The target was a NifB/NifX family molybdenum-iron cluster-binding protein from Butyricicoccus.

Target sequence: MKIAAAYDNGTVCQDFAQTKQFKLYTIEDDHISQMEIVDVAGDPAQCLKQHGAGLLVCGKLDMMQQMALIQAGIAPFPGAYGEADMQVGALFVRMLESEKQEKQQQDACPTPEEGGCASCAHRDACQEYGK

Starting nanobody, numbered sequentially along the chain: QVQLQESGGGLVQAGDSLRLSCAASGRISDSTAFGWFRQAPGKEREFVAGIKFGGIFIHYADFVKGRFTISRDNVKNTVYLQMNSLKPEDTAVYYCAATDNIDNFSPAESWDYWGQGTQVTVSS

Structure prediction before any mutation:
Amino acid sequence: MKIAAAYDNGTVCQDFAQTKQFKLYTIEDDHISQMEIVDVAGDPAQCLKQHGAGLLVCGKLDMMQQMALIQAGIAPFPGAYGEADMQVGALFVRMLESEKQEKQQQDACPTPEEGGCASCAHRDACQEYGK
Amino acid sequence: QVQLQESGGGLVQAGDSLRLSCAASGRISDSTAFGWFRQAPGKEREFVAGIKFGGIFIHYADFVKGRFTISRDNVKNTVYLQMNSLKPEDTAVYYCAATDNIDNFSPAESWDYWGQGTQVTVSS
Repeated sequence: MKIAAAYDNGTVCQDFAQTKQFKLYTIEDDHISQMEIVDVAGDPAQCLKQHGAGLLVCGKLDMMQQMALIQAGIAPFPGAYGEADMQVGALFVRMLESEKQEKQQQDACPTPEEGGCASCAHRDACQEYGK
Repeated sequence: QVQLQESGGGLVQAGDSLRLSCAASGRISDSTAFGWFRQAPGKEREFVAGIKFGGIFIHYADFVKGRFTISRDNVKNTVYLQMNSLKPEDTAVYYCAATDNIDNFSPAESWDYWGQGTQVTVSS
């Protein structure tokens, strides 16, 4: 999977409509392994799709642009500014933390009280009054 | 200003492992990028591996093919290159490099600070 940044000479391009380049980041399990700069050709959302981007870090993004990205299968993260690598790195860390929290929720389900709640055995614990 | 000092080079046999260290001092920050380059006799200095933002970004040259691992101890400001499955063609002087702001790891001219180098010789 790849993360893209709307790219302007080291920084996140502040207006997505004016973006001339994307920087593409190849994601491994625990680090970012590859970085590549590509020129925007034609429709930006299709350009991102053709390069295999699933996520986009960008600056200002209007509603129509956001809809076009989502329809192309790209999750936008607007409002970023500053160094592109730093902003993409911060998103990646947040993704790793979110994945860790998912695993902790799965592991935190009580095993002795199976057969209750919608997504785990916690529904037995939810039936206990006063806890 | 940044000072870099490599160590850990030596003579080894093909298939052996070796760990290089690069001690960094001076103006080091979390955004400081570190890299390893190598130069064989009669060849240009070529990129081996780079690391930035404490290990969130790691990039390897294609010839590494999983044999080398770059890492950083942010407390000691020391960068390592673990070299496994060494081949005679890995014979070179290995240089540590550093810079504060880099977009592309591969060009040697993108790096501001360099160590003196450490020799790695891999015999058949």

All structures and binding effects described here came from computation, not measurement.

The first mutant combined N101K and S106E in the binder's CDR3. N101 had grazed target E83, and S106 had no lasting contact. The predicted effect on binding was positive, and this mutant became the template. K101 hydrogen-bonded to target N9, while E106 stayed free. Binder I102 and D103 gained contacts with target K23 and I37, and D103 no longer sat near the like-charged target D85. The longer lysine may have helped seat the loop, though neither replacement was tested alone.

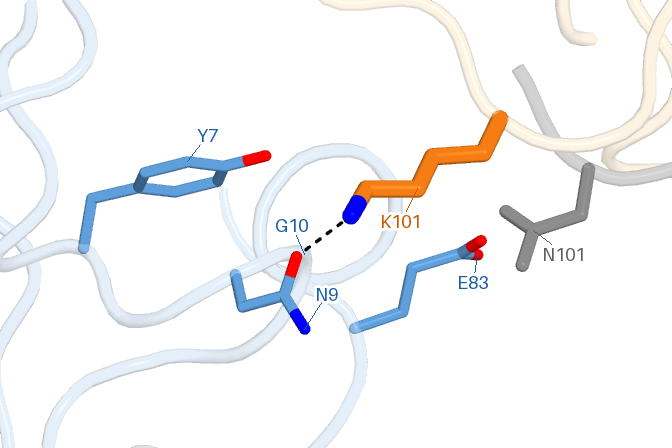
N101K near target Y7, N9 and E83, with the old side chain gray, the new one orange and target residues blue. Dashes in these pictures mark polar contacts in a single prediction; only those that persist from model to model count as bonds in the text.

Next came F57Y and I58L in CDR2, with D103M. F57 had packed against target Y25, I32, M35, D85 and G89. I58 had touched target H31 and paired backbones with I32, while D103 had engaged target Y7, K23 and I37. With these replacements in place, predicted binding was far weaker than for the template. No reliable pose emerged. Burying a hydroxyl at 57 or removing the polar bonds of D103 could have been responsible.

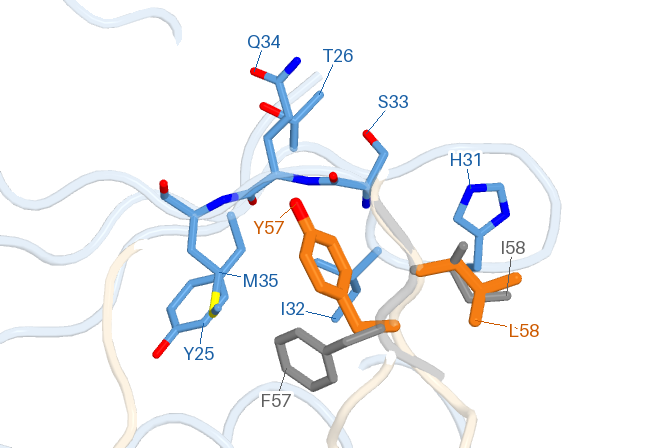
F57Y and I58L overlaid on the template's pose, near target Y25, H31, I32 and M35.

F57P and I102T replaced the same phenylalanine and an isoleucine whose backbone had hydrogen-bonded to target K23. They left the binder's modelled hold much looser. The complex could not be placed with confidence. Proline lacks both the broad ring and a backbone NH, so it may have emptied the hydrophobic patch and distorted CDR2.

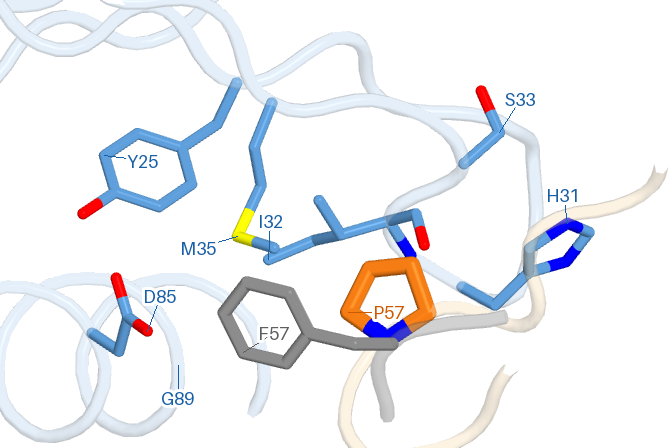
F57P overlaid on the template's pose, near target Y25, I32, M35 and G89.

I56A was paired with F57M. Beside the F57 ring, I56 had packed on target V93 and formed a backbone hydrogen bond with I32. Predicted affinity decreased sharply. The pose was again uncertain, perhaps because alanine and flexible methionine covered the nonpolar surface poorly.

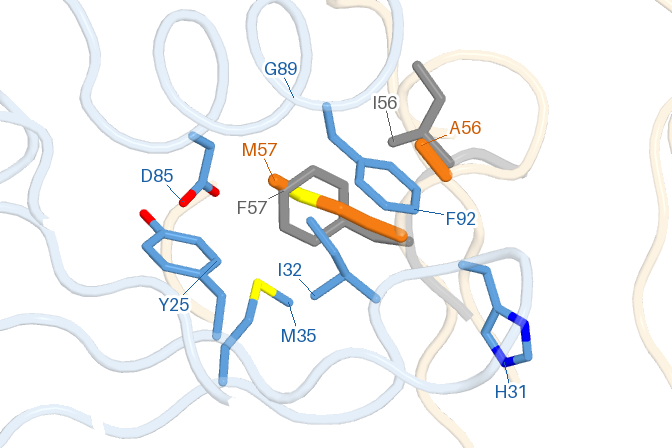
I56A and F57M near target Y25, I32, M35 and F92.

I58R and I102L changed the isoleucines that had contacted target H31 and I32, and target K23, respectively. The computed verdict was beneficial, and this mutant became the template. R58 kept the old contacts, adding a salt bridge with target D30 and a hydrogen bond to H31. L102 kept its backbone bond and also packed on target M35. These additions apparently outweighed the loss of the salt bridge between binder D103 and target K23.

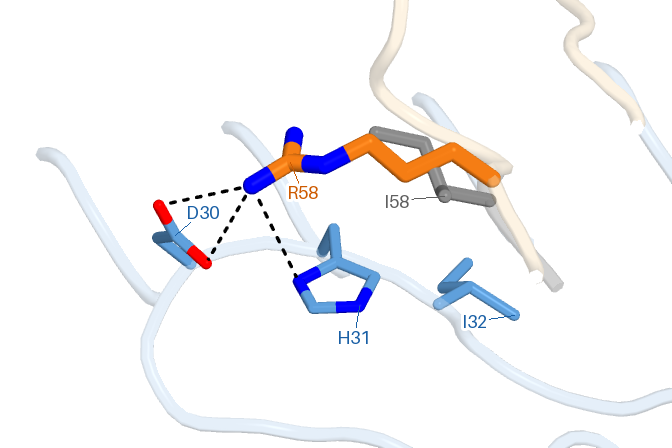
I58R beside target D30, H31 and I32.

R58Y, L102P and N104G altered the arginine bridging to target D30, the leucine against target M35 and an asparagine that had only brushed M35. The predicted consequence for complex formation was a large loss. Y58 retained the H31 and I32 contacts but not the salt bridge, and binder K101 lost its bond to target N9. P102 and G104 preserved their predecessors' contacts, although proline and glycine may have changed the loop's flexibility.

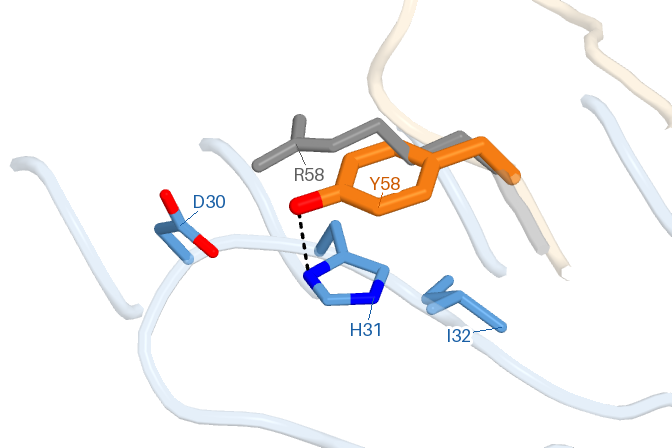
R58Y beside target D30, H31 and I32.

R58S and K101S shortened the side chains that had reached target D30 and H31, and target N9. Their predicted effect was strongly negative. No dependable pose was found. Serine was probably too short for either role, but that was an incomplete explanation, since the starting design had managed without those polar bonds.

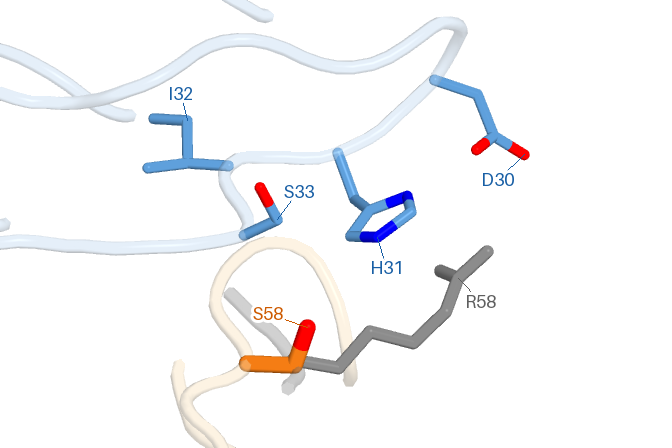
R58S near target D30, H31, I32 and S33.

S31T in CDR1 was combined with G55I in CDR2. S31 had skimmed target E83 and M86, and G55 had skimmed target H31. With both in place, modelled binding was much weaker than for the template. T31 packed on M86, I55 still hardly met H31, and binder D103 regained its salt bridge, while binder F53 lost its packing on target D85. The contacts did not explain so large a drop. The CDR2 turn may have needed glycine's backbone freedom.

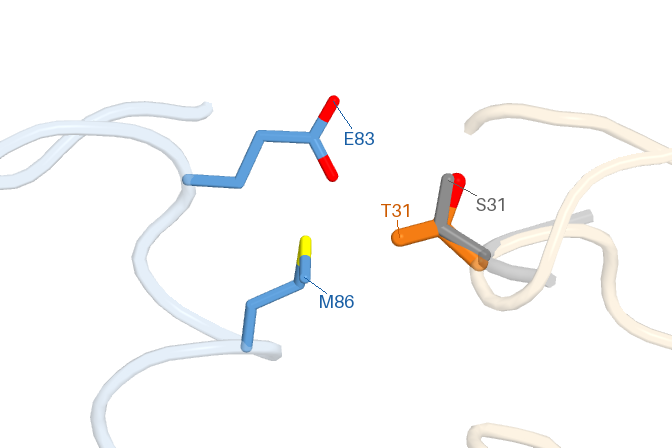
S31T near target E83 and M86.

I56L and F57S changed the residue resting on target V93 and the ring covering target Y25, I32 and M35. They left the predicted hold far looser than the template's. The model gave no trustworthy pose. A small polar serine seemed a poor substitute for the ring on this nonpolar surface.

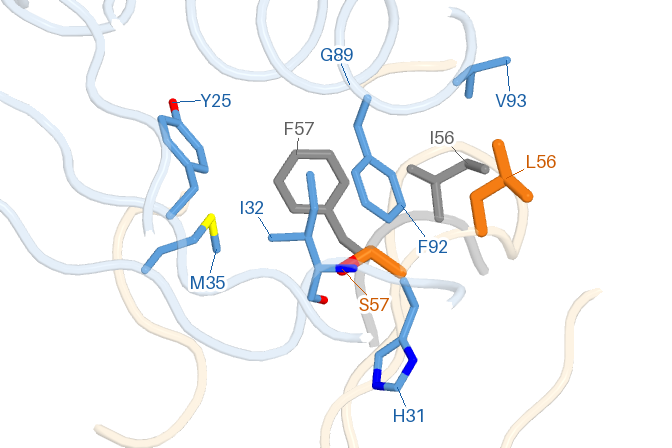
I56L and F57S overlaid on the template's pose, near target Y25, I32, M35 and V93.

F53S and F57M removed two aromatic rings, the first from against target D85 and M86, the second from the patch around target I32 and M35. Computed affinity fell steeply. The pose shifted, S53 made no steady contact, and M57 kept most of the old packing but missed target G89. Binder I56 left target V93, and R58 lost its side-chain bonds to target D30 and H31. The rings had probably positioned the whole loop.

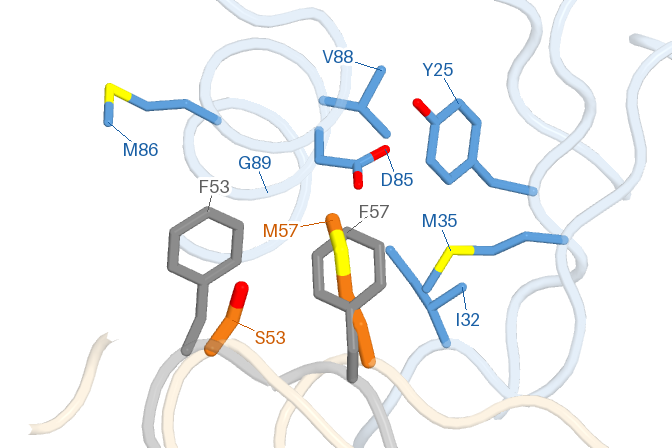
F53S and F57M near target Y25, I32, M35, D85 and M86.

I56L was then paired with R58I, changing the contact with target V93 and the arginine at target D30 and H31. The pair was predicted to be about inconsequential, and the template stayed. L56 spread across target G89, F92 and V93, while I58 kept the H31 packing and backbone pairing but lost arginine's polar bonds. A gain and a loss may have cancelled.

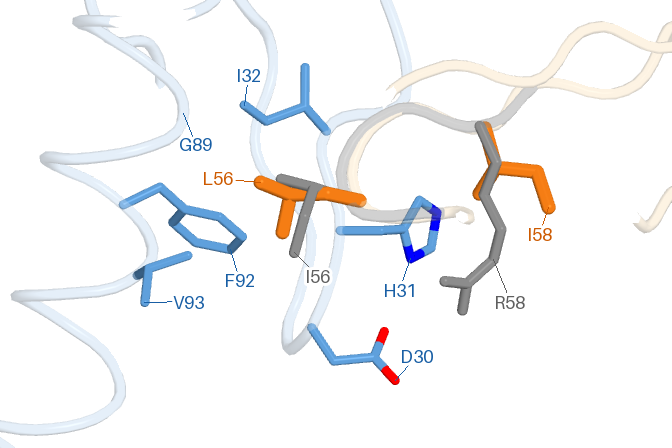
I56L and R58I near target D30, H31, F92 and V93.

I56L was also tried alone, at the position that had packed on target V93 and bonded to the I32 backbone. The predicted consequence was a gain, and this mutant became the template. L56 kept both contacts and added target G89 and F92. Leucine branches farther from the backbone, which probably suited this helix face. By comparison, R58I had evidently offset the benefit in the previous mutant, and F57S was the likely cause of the earlier loss alongside I56L.

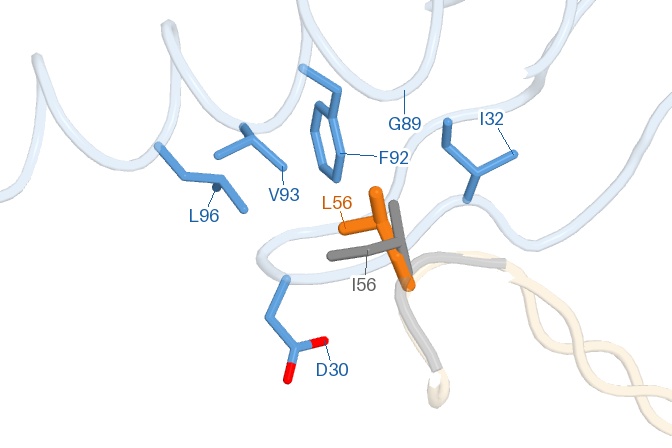
I56L near target I32, G89, F92 and V93.

S29D in CDR1 and W111Y in CDR3 replaced residues with no persistent target contact. Their computed effect was roughly neutral, and neither was carried forward. The new side chains also stayed clear of the target, consistent with the unchanged result.

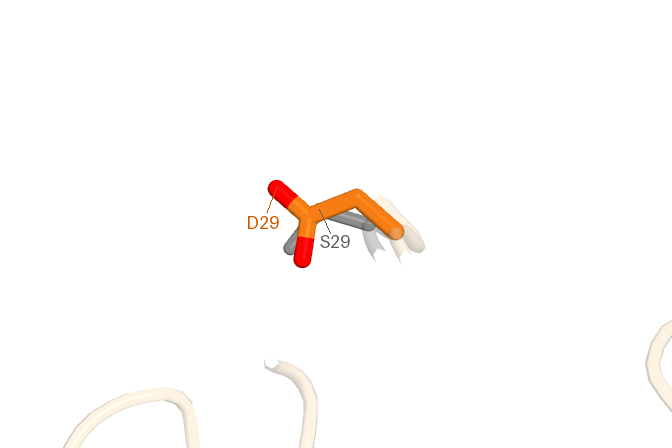
S29D, with no target residue close enough to be drawn.

F53E and R58T changed the ring against target D85 and M86 and the arginine at target D30 and H31. With these in place, predicted binding was far weaker than for the template. E53 only grazed M86, and T58 kept just the backbone bond to target I32. Besides the lost packing and salt bridge, glutamate may have been repelled by D85.

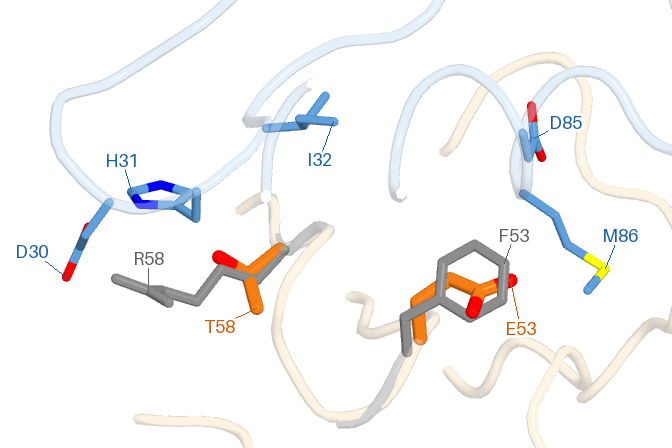
F53E and R58T near target D30, H31, D85 and M86.

H59S, S110E and W111Y were made together. H59 had hydrogen-bonded to the target S33 backbone and packed on S33 and Q34, whereas S110 and W111 had no stable contacts. The replacements left the modelled hold tighter, and all were kept. S59 preserved the hydrogen bond without the packing, E110 and Y111 remained free, and binder D103 gained packing on target Y7. The contacts gave no clear explanation, and no single replacement could be credited.

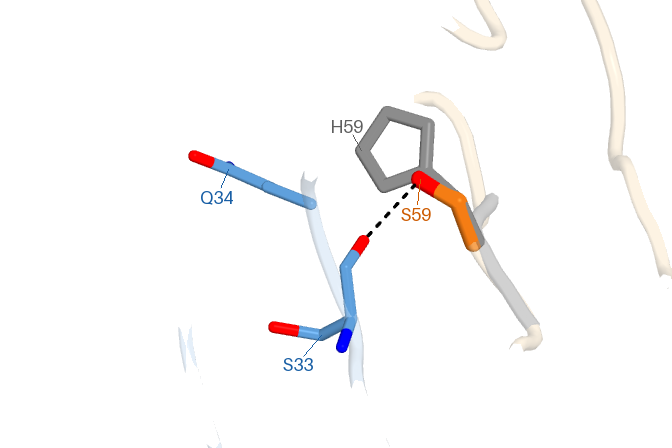
H59S beside target S33 and Q34.

This mutant was the best overall, carrying I56L, I58R, H59S, N101K, I102L, S106E, S110E and W111Y. It had a confidently modelled interface and was predicted to bind far better than the starting design.

Final sequence: QVQLQESGGGLVQAGDSLRLSCAASGRISDSTAFGWFRQAPGKEREFVAGIKFGGLFRSYADFVKGRFTISRDNVKNTVYLQMNSLKPEDTAVYYCAATDKLDNFEPAEEYDYWGQGTQVTVSS

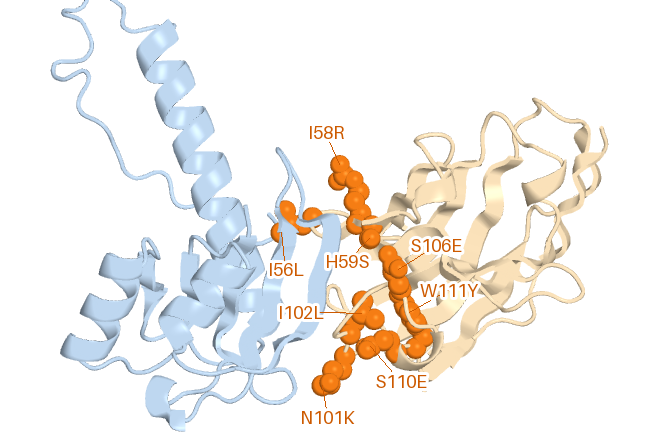
The final complex, with the target pale blue, the binder pale orange and side chains differing from the start as orange spheres.

The predictions favored an interface centered on CDR2, with binder F57 against target Y25, I32, M35 and G89, and binder F53 and K52 at target D85. Leucine suited binder position 56 against target F92 and V93, and arginine suited 58 beside target D30 and H31. Both also paired backbones with target I32, while serine at 59 sufficed to bond to target S33. In CDR3, the favored combination placed lysine 101 at target N9, leucine 102 and phenylalanine 105 on target M35, and aspartate 103 at target Y7.

The predictions disfavored every mutant that replaced binder F57 or F53, and those with a bulky residue at 55, a small polar one at 58, or proline and glycine at 102 and 104. All involved multiple replacements, so these were cautions rather than isolated effects.